The target is the bacterial nucleoside diphosphate kinase regulator.

Target sequence: MLTHESIVLTENDYSRLKHLLADLSRQAEGSQTGLETLEEILDLAHVVRPEKVPANTVTMNSRVLFEDVRSGEKGTVTIAYPAEADVSTRRISILSPVGAALIGEAQGAEVELPVPHGQTRRIRIVDVLYQPEAEGDFEL

Starting binder sequence: DFLFKKAYKELKKIYKETLKDNPGLTKKQRKRLFIGFFYMALLLIMAADNPEASDEEIKEAFDKIIEEYEQVLKEFFAAQ

Folding the sequences together gives this model.
């Protein structure tokens, strides 16, 4: 379950995520881990043109520096579409717990991740190190 | 980033073998196992990205995280 009150998505990301939702819904196992989450993301979306998205917003293919609020430990990930995800290169799926929590949030936002045994852990977006839209990379 | 990739490969192997060894899990149980696996992967990422850690300290952190994952799995199945 997402804790976002609103999620900023570019028109391109919104369109591609809608297409992904349609593809997942056609599969026999349409209630897989990502379907409900993706529906929620799209329901909460505030859609903007790519050139208007604030540079500090996490968009698809953005590289994000985050920190665990309690420990101060930090990490860097890139948010990717499932076909392009590979954790060994720090590219995490939009359908993963972390990808879903970060998408459309801004630098400084705190989000909660599920962890084993039903607890949650809070992370904070420290910086958006690369945002395709801010660099003019609109065709990713 | 050889150390990270090696540790992630080991973590993923444990996860994949766990699924293979337990084919009767419900969808809800599979989701919980995935969440646990991904959280341990996130811990590997944060350990690898610690700027104050030597390579030796990072490897020790990876070994500890993999041991913790094995314990998480043990507790998961004990509760089922």
């Amino acid at each position: 379950m997402l804790t976002h009150e609103s999620i900023v998505l570019t028109e391109n990301d919104y369109s591609r995520l809608k297409h992904l939702l349609a593809d997942l819904s056609r599969q026999a196992e349409g209630s897989q881990t990502g379907l409900e989450t993706l529906e929620e993301i799209l329901d909460l979306a505030h859609v903007v043109r790519p050139e208007k998205v604030p540079a500090n917003t996490v968009t698809m293919n953005s590289r994000v520096l985050f920190e665990d609020v309690r420990s101060g430990e930090k990490g860097t990930v890139t948010i990717a579409y499932p076909a392009e995800a590979d954790v060994s290169t720090r590219r995490i799926s939009i359908l993963s717990p972390v990808g879903a929590a970060l998408i459309g949030e801004a630098q400084g936002a705190e989000v909660e991740l599920p962890v084993p045994h039903g607890q949650t852990r809070r992370i904070r977006i420290v910086d958006v190190l690369y945002q395709p839209e801010a660099e003019g990379d609109f065709e990713l | 980033d050889f150390l990270f990739k090696k540790a992630y490969k080991e973590l993923k192997k444990i996860y994949k073998e766990t699924l293979k060894d337990n084919p009767g899990l419900t969808k809800k149980q599979r989701k919980r196992l995935f969440i646990g696996f991904f959280y341990m992967a996130l811990l590997l990422i944060m350990a690898a990205d610690n700027p104050e850690a030597s390579d030796e300290e990072i490897k020790e952190a990876f070994d500890k995280i993999i041991e913790e994952y094995e314990q998480v799995l043990k507790e998961f199945f004990a509760a089922q």

All structures and binding outcomes here are computational predictions, not measurements.

## Design 1: F34Y, F38L

Following F34Y and F38L, the binder is predicted to bind far less tightly than the starting design, which remains the running best. Both original phenylalanines sit on binder helix 2 and touch target P97, and F38 also reaches target V87, I92, S96 and V98. The variant cannot be placed reliably on the target, so its contacts offer no explanation.

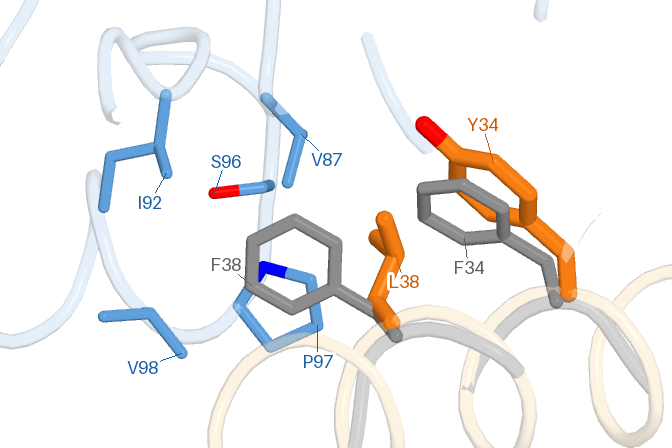
Binder F34Y and F38L near target V87, I92 and P97, with old side chains gray, new ones orange and target residues blue. Only one of the repeated predictions is pictured each time, with dashes for its possible hydrogen bonds; the description keeps to bonds found in a majority of the models.

## Design 2: F34Y, F38S

In the F34Y, F38S variant, predicted recognition of the target is greatly improved, and this becomes the running best. Binder Y34 lies against target T33 and S96 instead of P97, while the small S38 keeps only the P97 contact. Tyrosine's hydroxyl may suit those polar neighbours.

This design differs from design 1 only at position 38, so serine is clearly favored over leucine there. How the gain over the start divides between F34Y and F38S is unresolved.

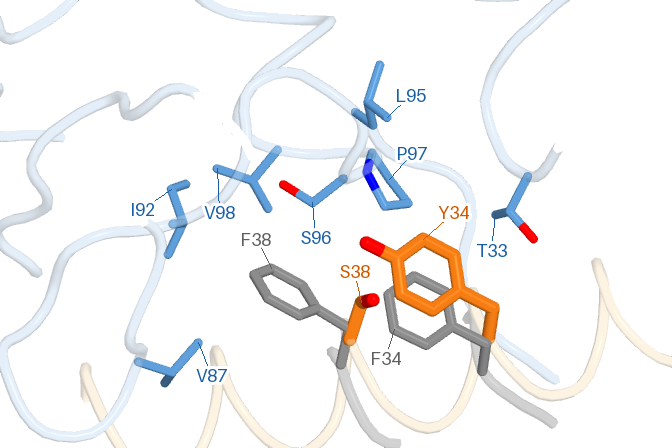
Binder F34Y and F38S beside target T33, S96 and P97.

## Design 3: K5S, S38L, I45L

The modelled complex with the binder bearing K5S, S38L and I45L is likely far looser than with the running best, and the mutations are dropped. Beforehand, binder K5 on helix 1 meets target S88, S38 meets target P97, and I45 on helix 2 rests against target V77 and R90. Afterwards no dependable binding position emerges. This echoes the leucine at 38 in design 1, although the other mutations may contribute.

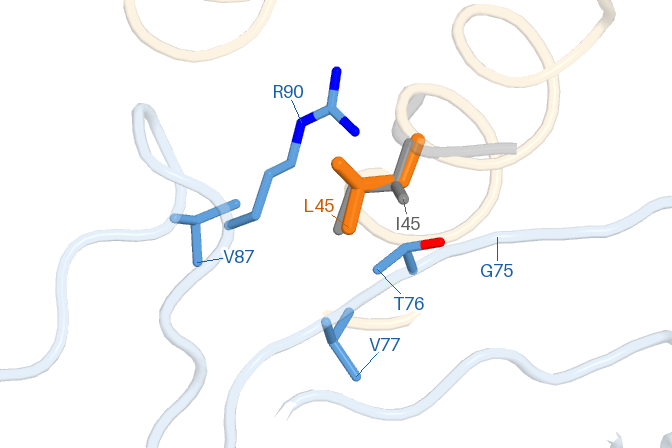
Binder I45L, laid onto the earlier design's pose, near target V77, V87 and R90.

## Design 4: Y8F, V72I

The predicted interaction made by the Y8F, V72I variant loses strength against the running best, so design 2 stays. On binder helix 1, F8 keeps the tyrosine's contacts with target V87 and S88. On helix 3, I72 still touches target P116 but loses valine's contact with target H117. Either that loss or the missing hydroxyl could be responsible.

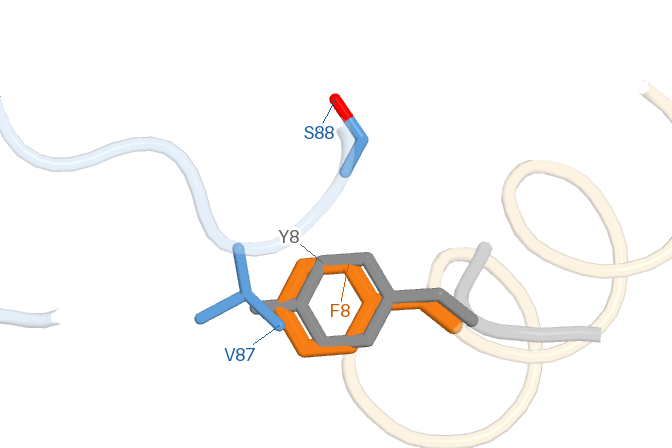
Binder Y8F next to target V87 and S88.

## Design 5: Y8F, Y34R, S38G

For binding to the target, Y8F, Y34R and S38G together are predicted to be strongly detrimental, and none is kept. Binder F8 holds target V87 but not S88. Binder R34 hydrogen-bonds to target T33, giving up the ring's fit against T33 and S96, and binder G38 loses target P97. The new hydrogen bond apparently cannot make up for the lost packing, and glycine may also destabilize helix 2.

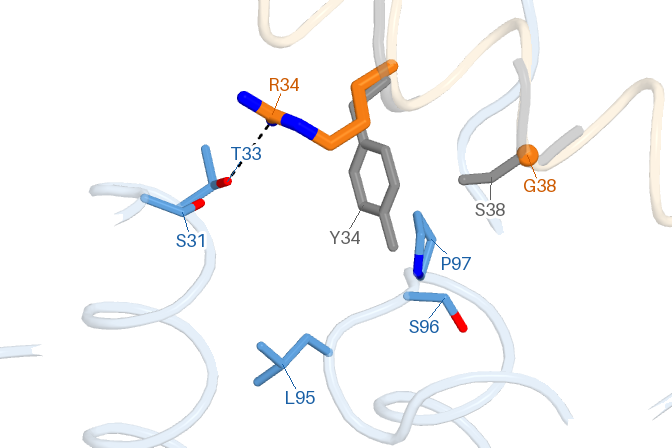
Binder Y34R and S38G with target T33, S96 and P97.

## Design 6: K27H, S38V, A41M

Carrying K27H, S38V and A41M, the binder is expected to bind far worse than the running best, which is unchanged. Along binder helix 2, K27 has no lasting target contact, S38 touches target P97, and A41 just grazes target V87. Valine and methionine add bulk about a turn apart and might disturb the helix's fit, but the variant's placement is too uncertain to confirm this.

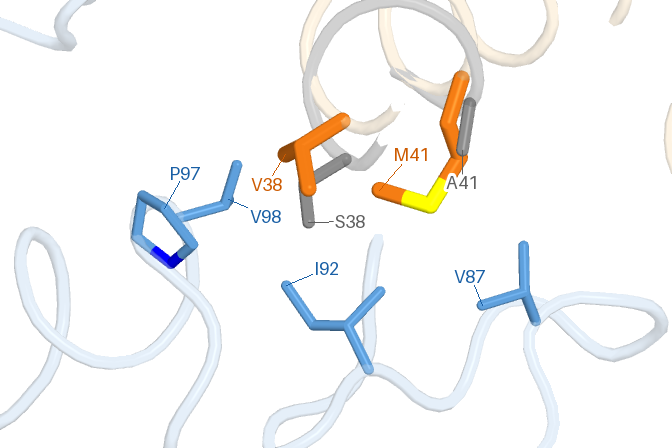
Binder S38V and A41M facing target V87, I92, P97 and V98.

## Design 7: Y8D, M40F

Following Y8D and M40F, the binder is predicted to bind about as tightly as the running best, and design 2 is retained. Binder D8 keeps contact with target V87 and S88 and adds a hydrogen bond to the S88 backbone, but its negative charge lies near target D86. These effects may cancel. Binder F40, like the methionine, only skims target P116. Added contacts from binder K27 to target E29, and from binder A41 and I45 to target V87, bring no net gain.

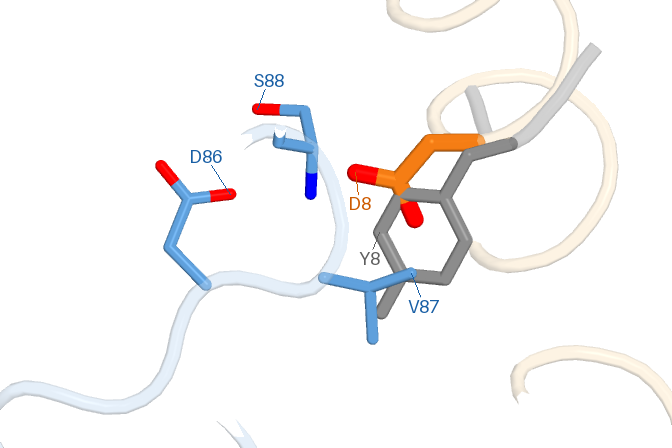
Binder Y8D beside target D86, V87 and S88.

## Design 8: F4L, E70K

In the F4L, E70K variant, computed recognition of the target is improved over the running best, and both mutations carry forward. On binder helix 1, L4 touches target V87, S88 and R90, just as the phenylalanine does. Position 70 on helix 3 has no persistent target contact with either side chain.

Binder A41 and I45 now settle against target V87, while binder Y8 loses target S88. The smaller leucine may let helix 2 sit closer to this loop, though an indirect effect of the charge reversal cannot be excluded.

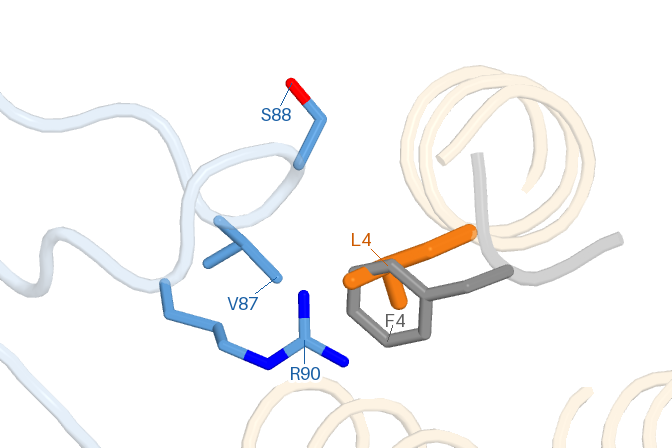
Binder F4L against target V87, S88 and R90.

## Design 9: K5R, L43E

The modelled complex with the binder bearing K5R and L43E is likely about as tight as with the running best, so design 8 stays. Binder R5 preserves the contact with target S88. On helix 2, E43 turns a marginal contact with target R121 into a salt bridge, but binder Y39 loses its hydrogen bond to that arginine. One polar interaction seems simply to replace another.

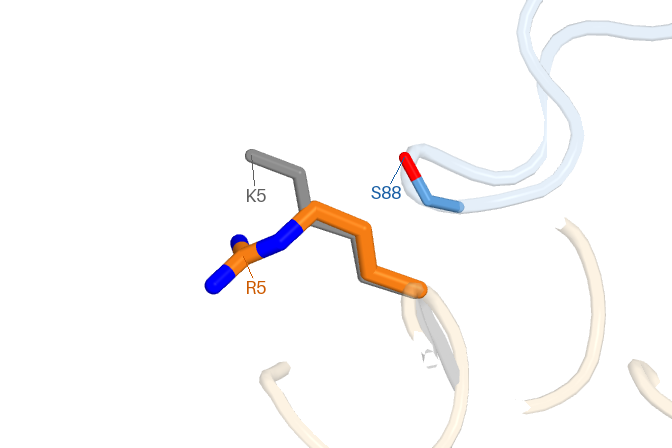
Binder K5R next to target S88.

## Design 10: Y8S, I45W

The predicted interaction made by the Y8S, I45W variant loses much strength against the running best, and the pair is discarded. Binder Y8 and I45 both lean on target V87 beforehand, with I45 also meeting target V77 and R90. The variant has no well-defined position on the target. Tryptophan may be too large for the isoleucine's site, and serine may be too short to cover V87.

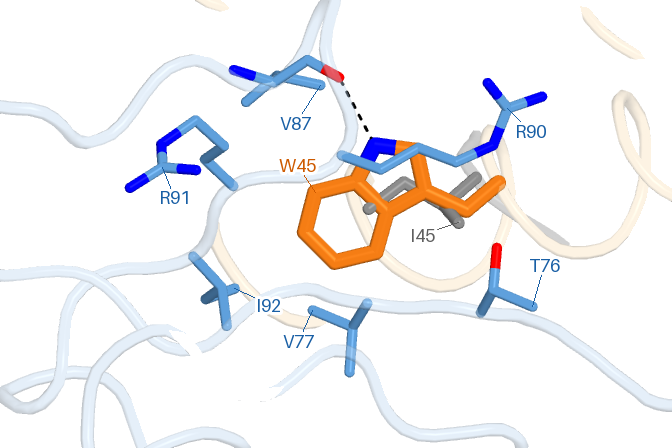
Binder I45W among target V77, V87, R90 and I92.

## Design 11: L4T, S38V, M46A

For predicted binding, the combination of L4T, S38V and M46A is strongly detrimental, leaving design 8 in place. In the running best, L4 meets target V87, S88 and R90, S38 meets target P97, and M46 on helix 2 spans target F66, E73, K74 and R121. Alanine probably cannot cover that surface, and valine at 38 also appears in design 6. Without a trustworthy model of the complex, the cause stays open.

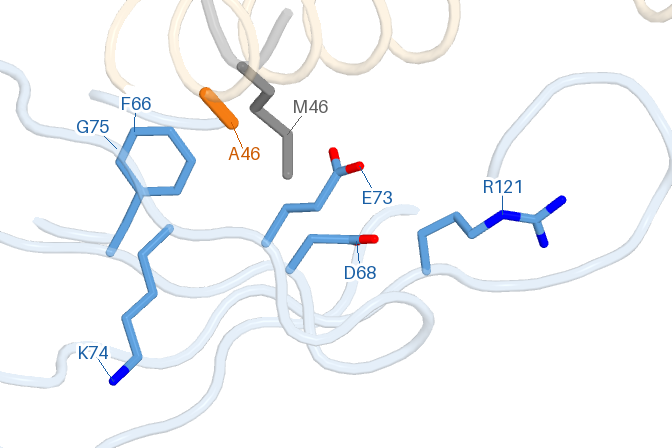
Binder M46A near target F66, E73, K74 and R121.

## Design 12: L4M, R30K, L43F

Carrying L4M, R30K and L43F, the binder is predicted to bind far worse than the running best, and the mutations are dropped. Binder M4 retains target S88 but loses V87 and R90. On helix 2, K30 loses the arginine's contact and backbone hydrogen bond with target G30.

Binder F43 gains a fuller contact with target R121, while binder Y39 gives up its hydrogen bond there, moving against target L113 and P114 and bonding to the P114 backbone. Binder K5 and I35 also lose target S88 and P114, respectively. The losses appear spread across the interface.

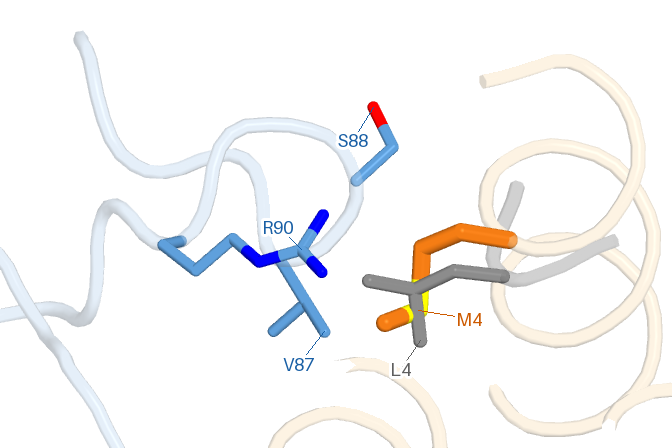
Binder L4M with target V87, S88 and R90.

## Design 13: N22H, R30E, G36D

Following N22H, R30E and G36D, the binder is expected to bind more tightly, and it becomes the running best. Binder E30 hydrogen-bonds to target S31, replacing the arginine's bond to target G30. Binder D36 rests on target P116, which glycine hardly reaches, and binder E75 adds packing against target H117. Position 22, in a binder loop, makes no lasting contact before or after. Replacing glycine may both fill a gap and steady helix 2, but no mutation is tested alone.

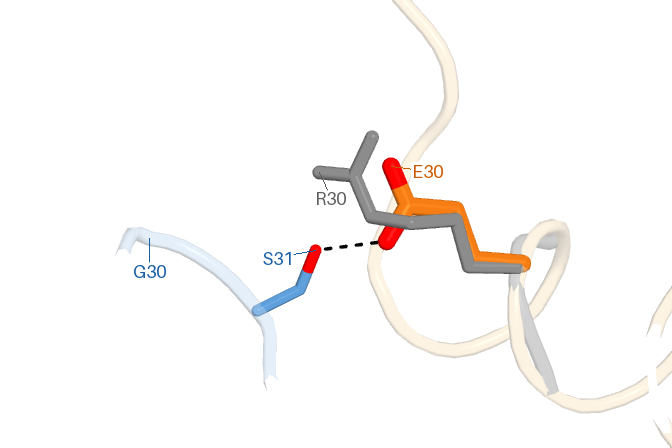
Binder R30E beside target G30 and S31.

## Design 14: E30N, A41M, I45Y

In the E30N, A41M, I45Y variant, predicted recognition is far poorer than in the running best, so design 13 stays. Binder N30 loses the hydrogen bond to target S31, and M41 makes less contact with target V87 than alanine does. Binder Y45 keeps target V87 and R90 but trades V77 for I92, while binder L4 shifts from target S88 to V87. The larger side chains may push helix 2 out of its close fit.

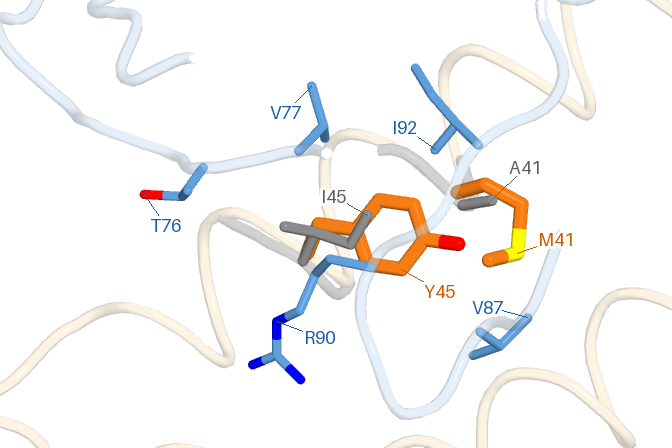
Binder I45Y and A41M near target V77, V87, R90 and I92.

## Design 15: L4D, D49L

The computed complex with the binder bearing L4D and D49L is likely far looser than with the running best, and neither mutation is kept. On binder helix 2, D49 touches target G75, hydrogen-bonds to the target T76 backbone and forms a salt bridge with target R90. Leucine can make neither polar interaction. L4D also removes a nonpolar side chain from beside target S88 and R90. Either loss could explain why the variant finds no reliable placement.

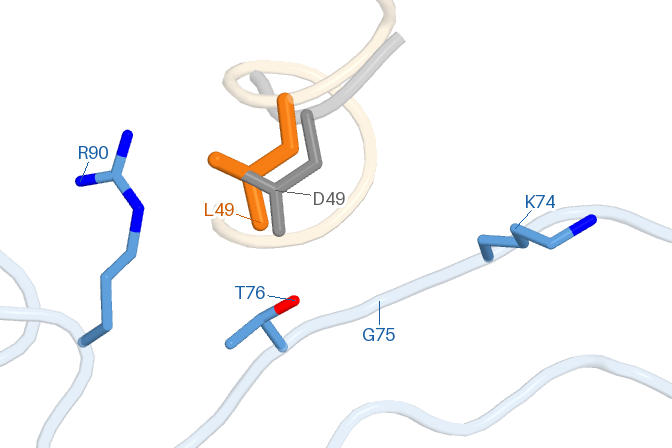
Binder D49L with target G75, T76 and R90.

## Design 16: Y39M, M46I

The predicted interaction made by the Y39M, M46I variant roughly keeps the strength of the running best, which remains design 13. Binder Y39 touches target V115 and P116 and hydrogen-bonds to R121, whereas M39 lies along target L113, P114 and V115. Binder I46 keeps target F66 and E73 but loses K74, and binder E75 loses its packing against target H117. Methionine's nonpolar contacts along the strand may offset these losses.

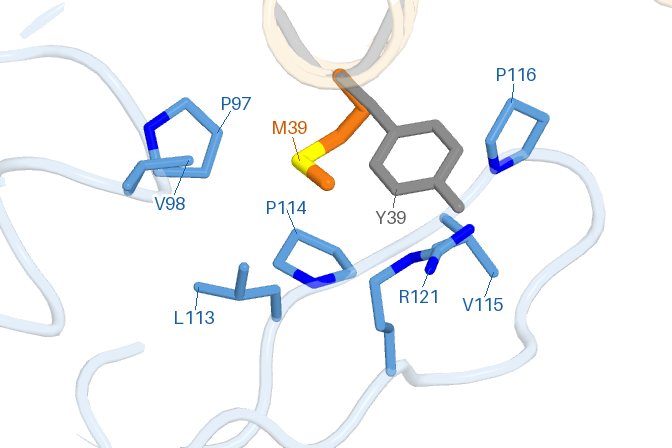
Binder Y39M alongside target L113, P114, V115, P116 and R121.

## Design 17: A41F, I45L, V72S

For binding to the target, A41F, I45L and V72S together are modelled as strongly detrimental, and they are discarded. Binder F41 reaches target I92 as well as V87, but L45 only brushes target V77, R90 and I92, and S72 loses target P116. Binder L4 and K5 leave target S88, with L4 moving to V87, and binder Y34 shifts from target S96 to L95 and P97. This suggests a displaced binder, perhaps wedged by the ring at 41.

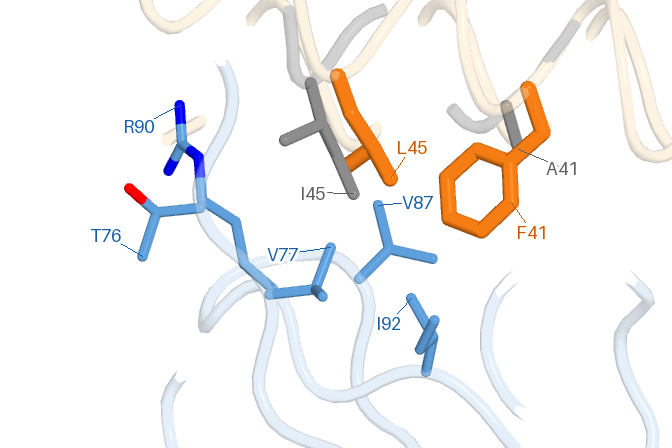
Binder I45L and A41F facing target V77, V87, R90 and I92.

## Design 18: A41E, E75Y

Carrying A41E and E75Y, the binder is predicted to bind much like the running best, and the pair is not adopted. Binder E41 maintains the contact with target V87, so this site can accept more than alanine. Binder Y75 lies against target H117 without the glutamate's hydrogen bond, suggesting that the bond is dispensable here. Binder L4 gains target V87, while binder M46 loses target K74.

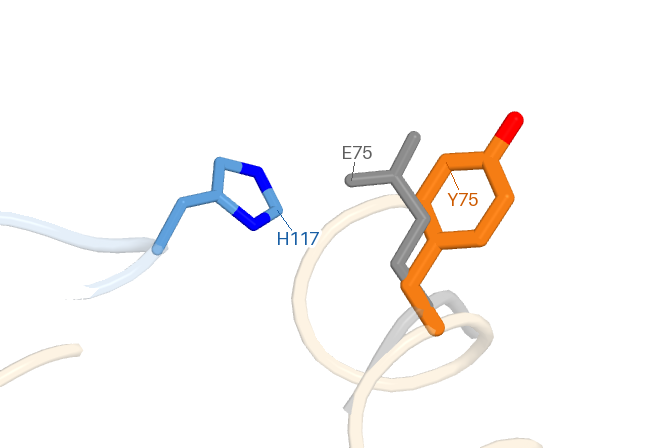
Binder E75Y next to target H117.

## Overall best

Design 13 is the overall best, with far better predicted binding than the start and a confidently modelled interface. It carries F34Y and F38S from design 2, F4L and E70K from design 8, and its own N22H, R30E and G36D.

Final binder sequence: DFLLKKAYKELKKIYKETLKDHPGLTKKQEKRLYIDFSYMALLLIMAADNPEASDEEIKEAFDKIIEEYKQVLKEFFAAQ

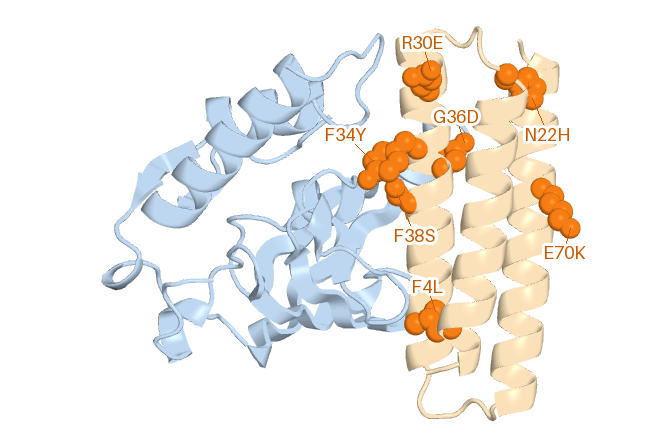
The final complex, with the target pale blue, the binder pale orange and side chains that differ from the start as orange spheres.

## What the predictions favor

Binder helix 2 carries most of the interface. The clearest preference is serine over leucine at 38, facing target P97, alongside tyrosine at 34 against target T33 and S96. Size alone does not explain this, since the starting phenylalanine also fits at 38. Other preferences are less certain because the mutations come in groups.

The predictions favor a nonpolar centre: binder I35 on target P97 and P114, L42 on target F66 and V98, and I45 on target V77, V87 and R90. Tyrosine or methionine serves at binder 39, and methionine or isoleucine at 46. Around this centre, they favor binder D49 with target T76 and R90, E30 with target S31, K31 with target E36, and D36 against target P116. On the flanking helices, binder L4 covers the target loop at S88 and R90, and binder V72 meets target P116.

Substitutions to avoid, each seen only in designs with weaker predicted binding, include leucine, valine or glycine at binder 38; leucine, tyrosine or tryptophan at 45; methionine or phenylalanine at 41; threonine, methionine or aspartate at 4; leucine at 49; and isoleucine or serine at 72.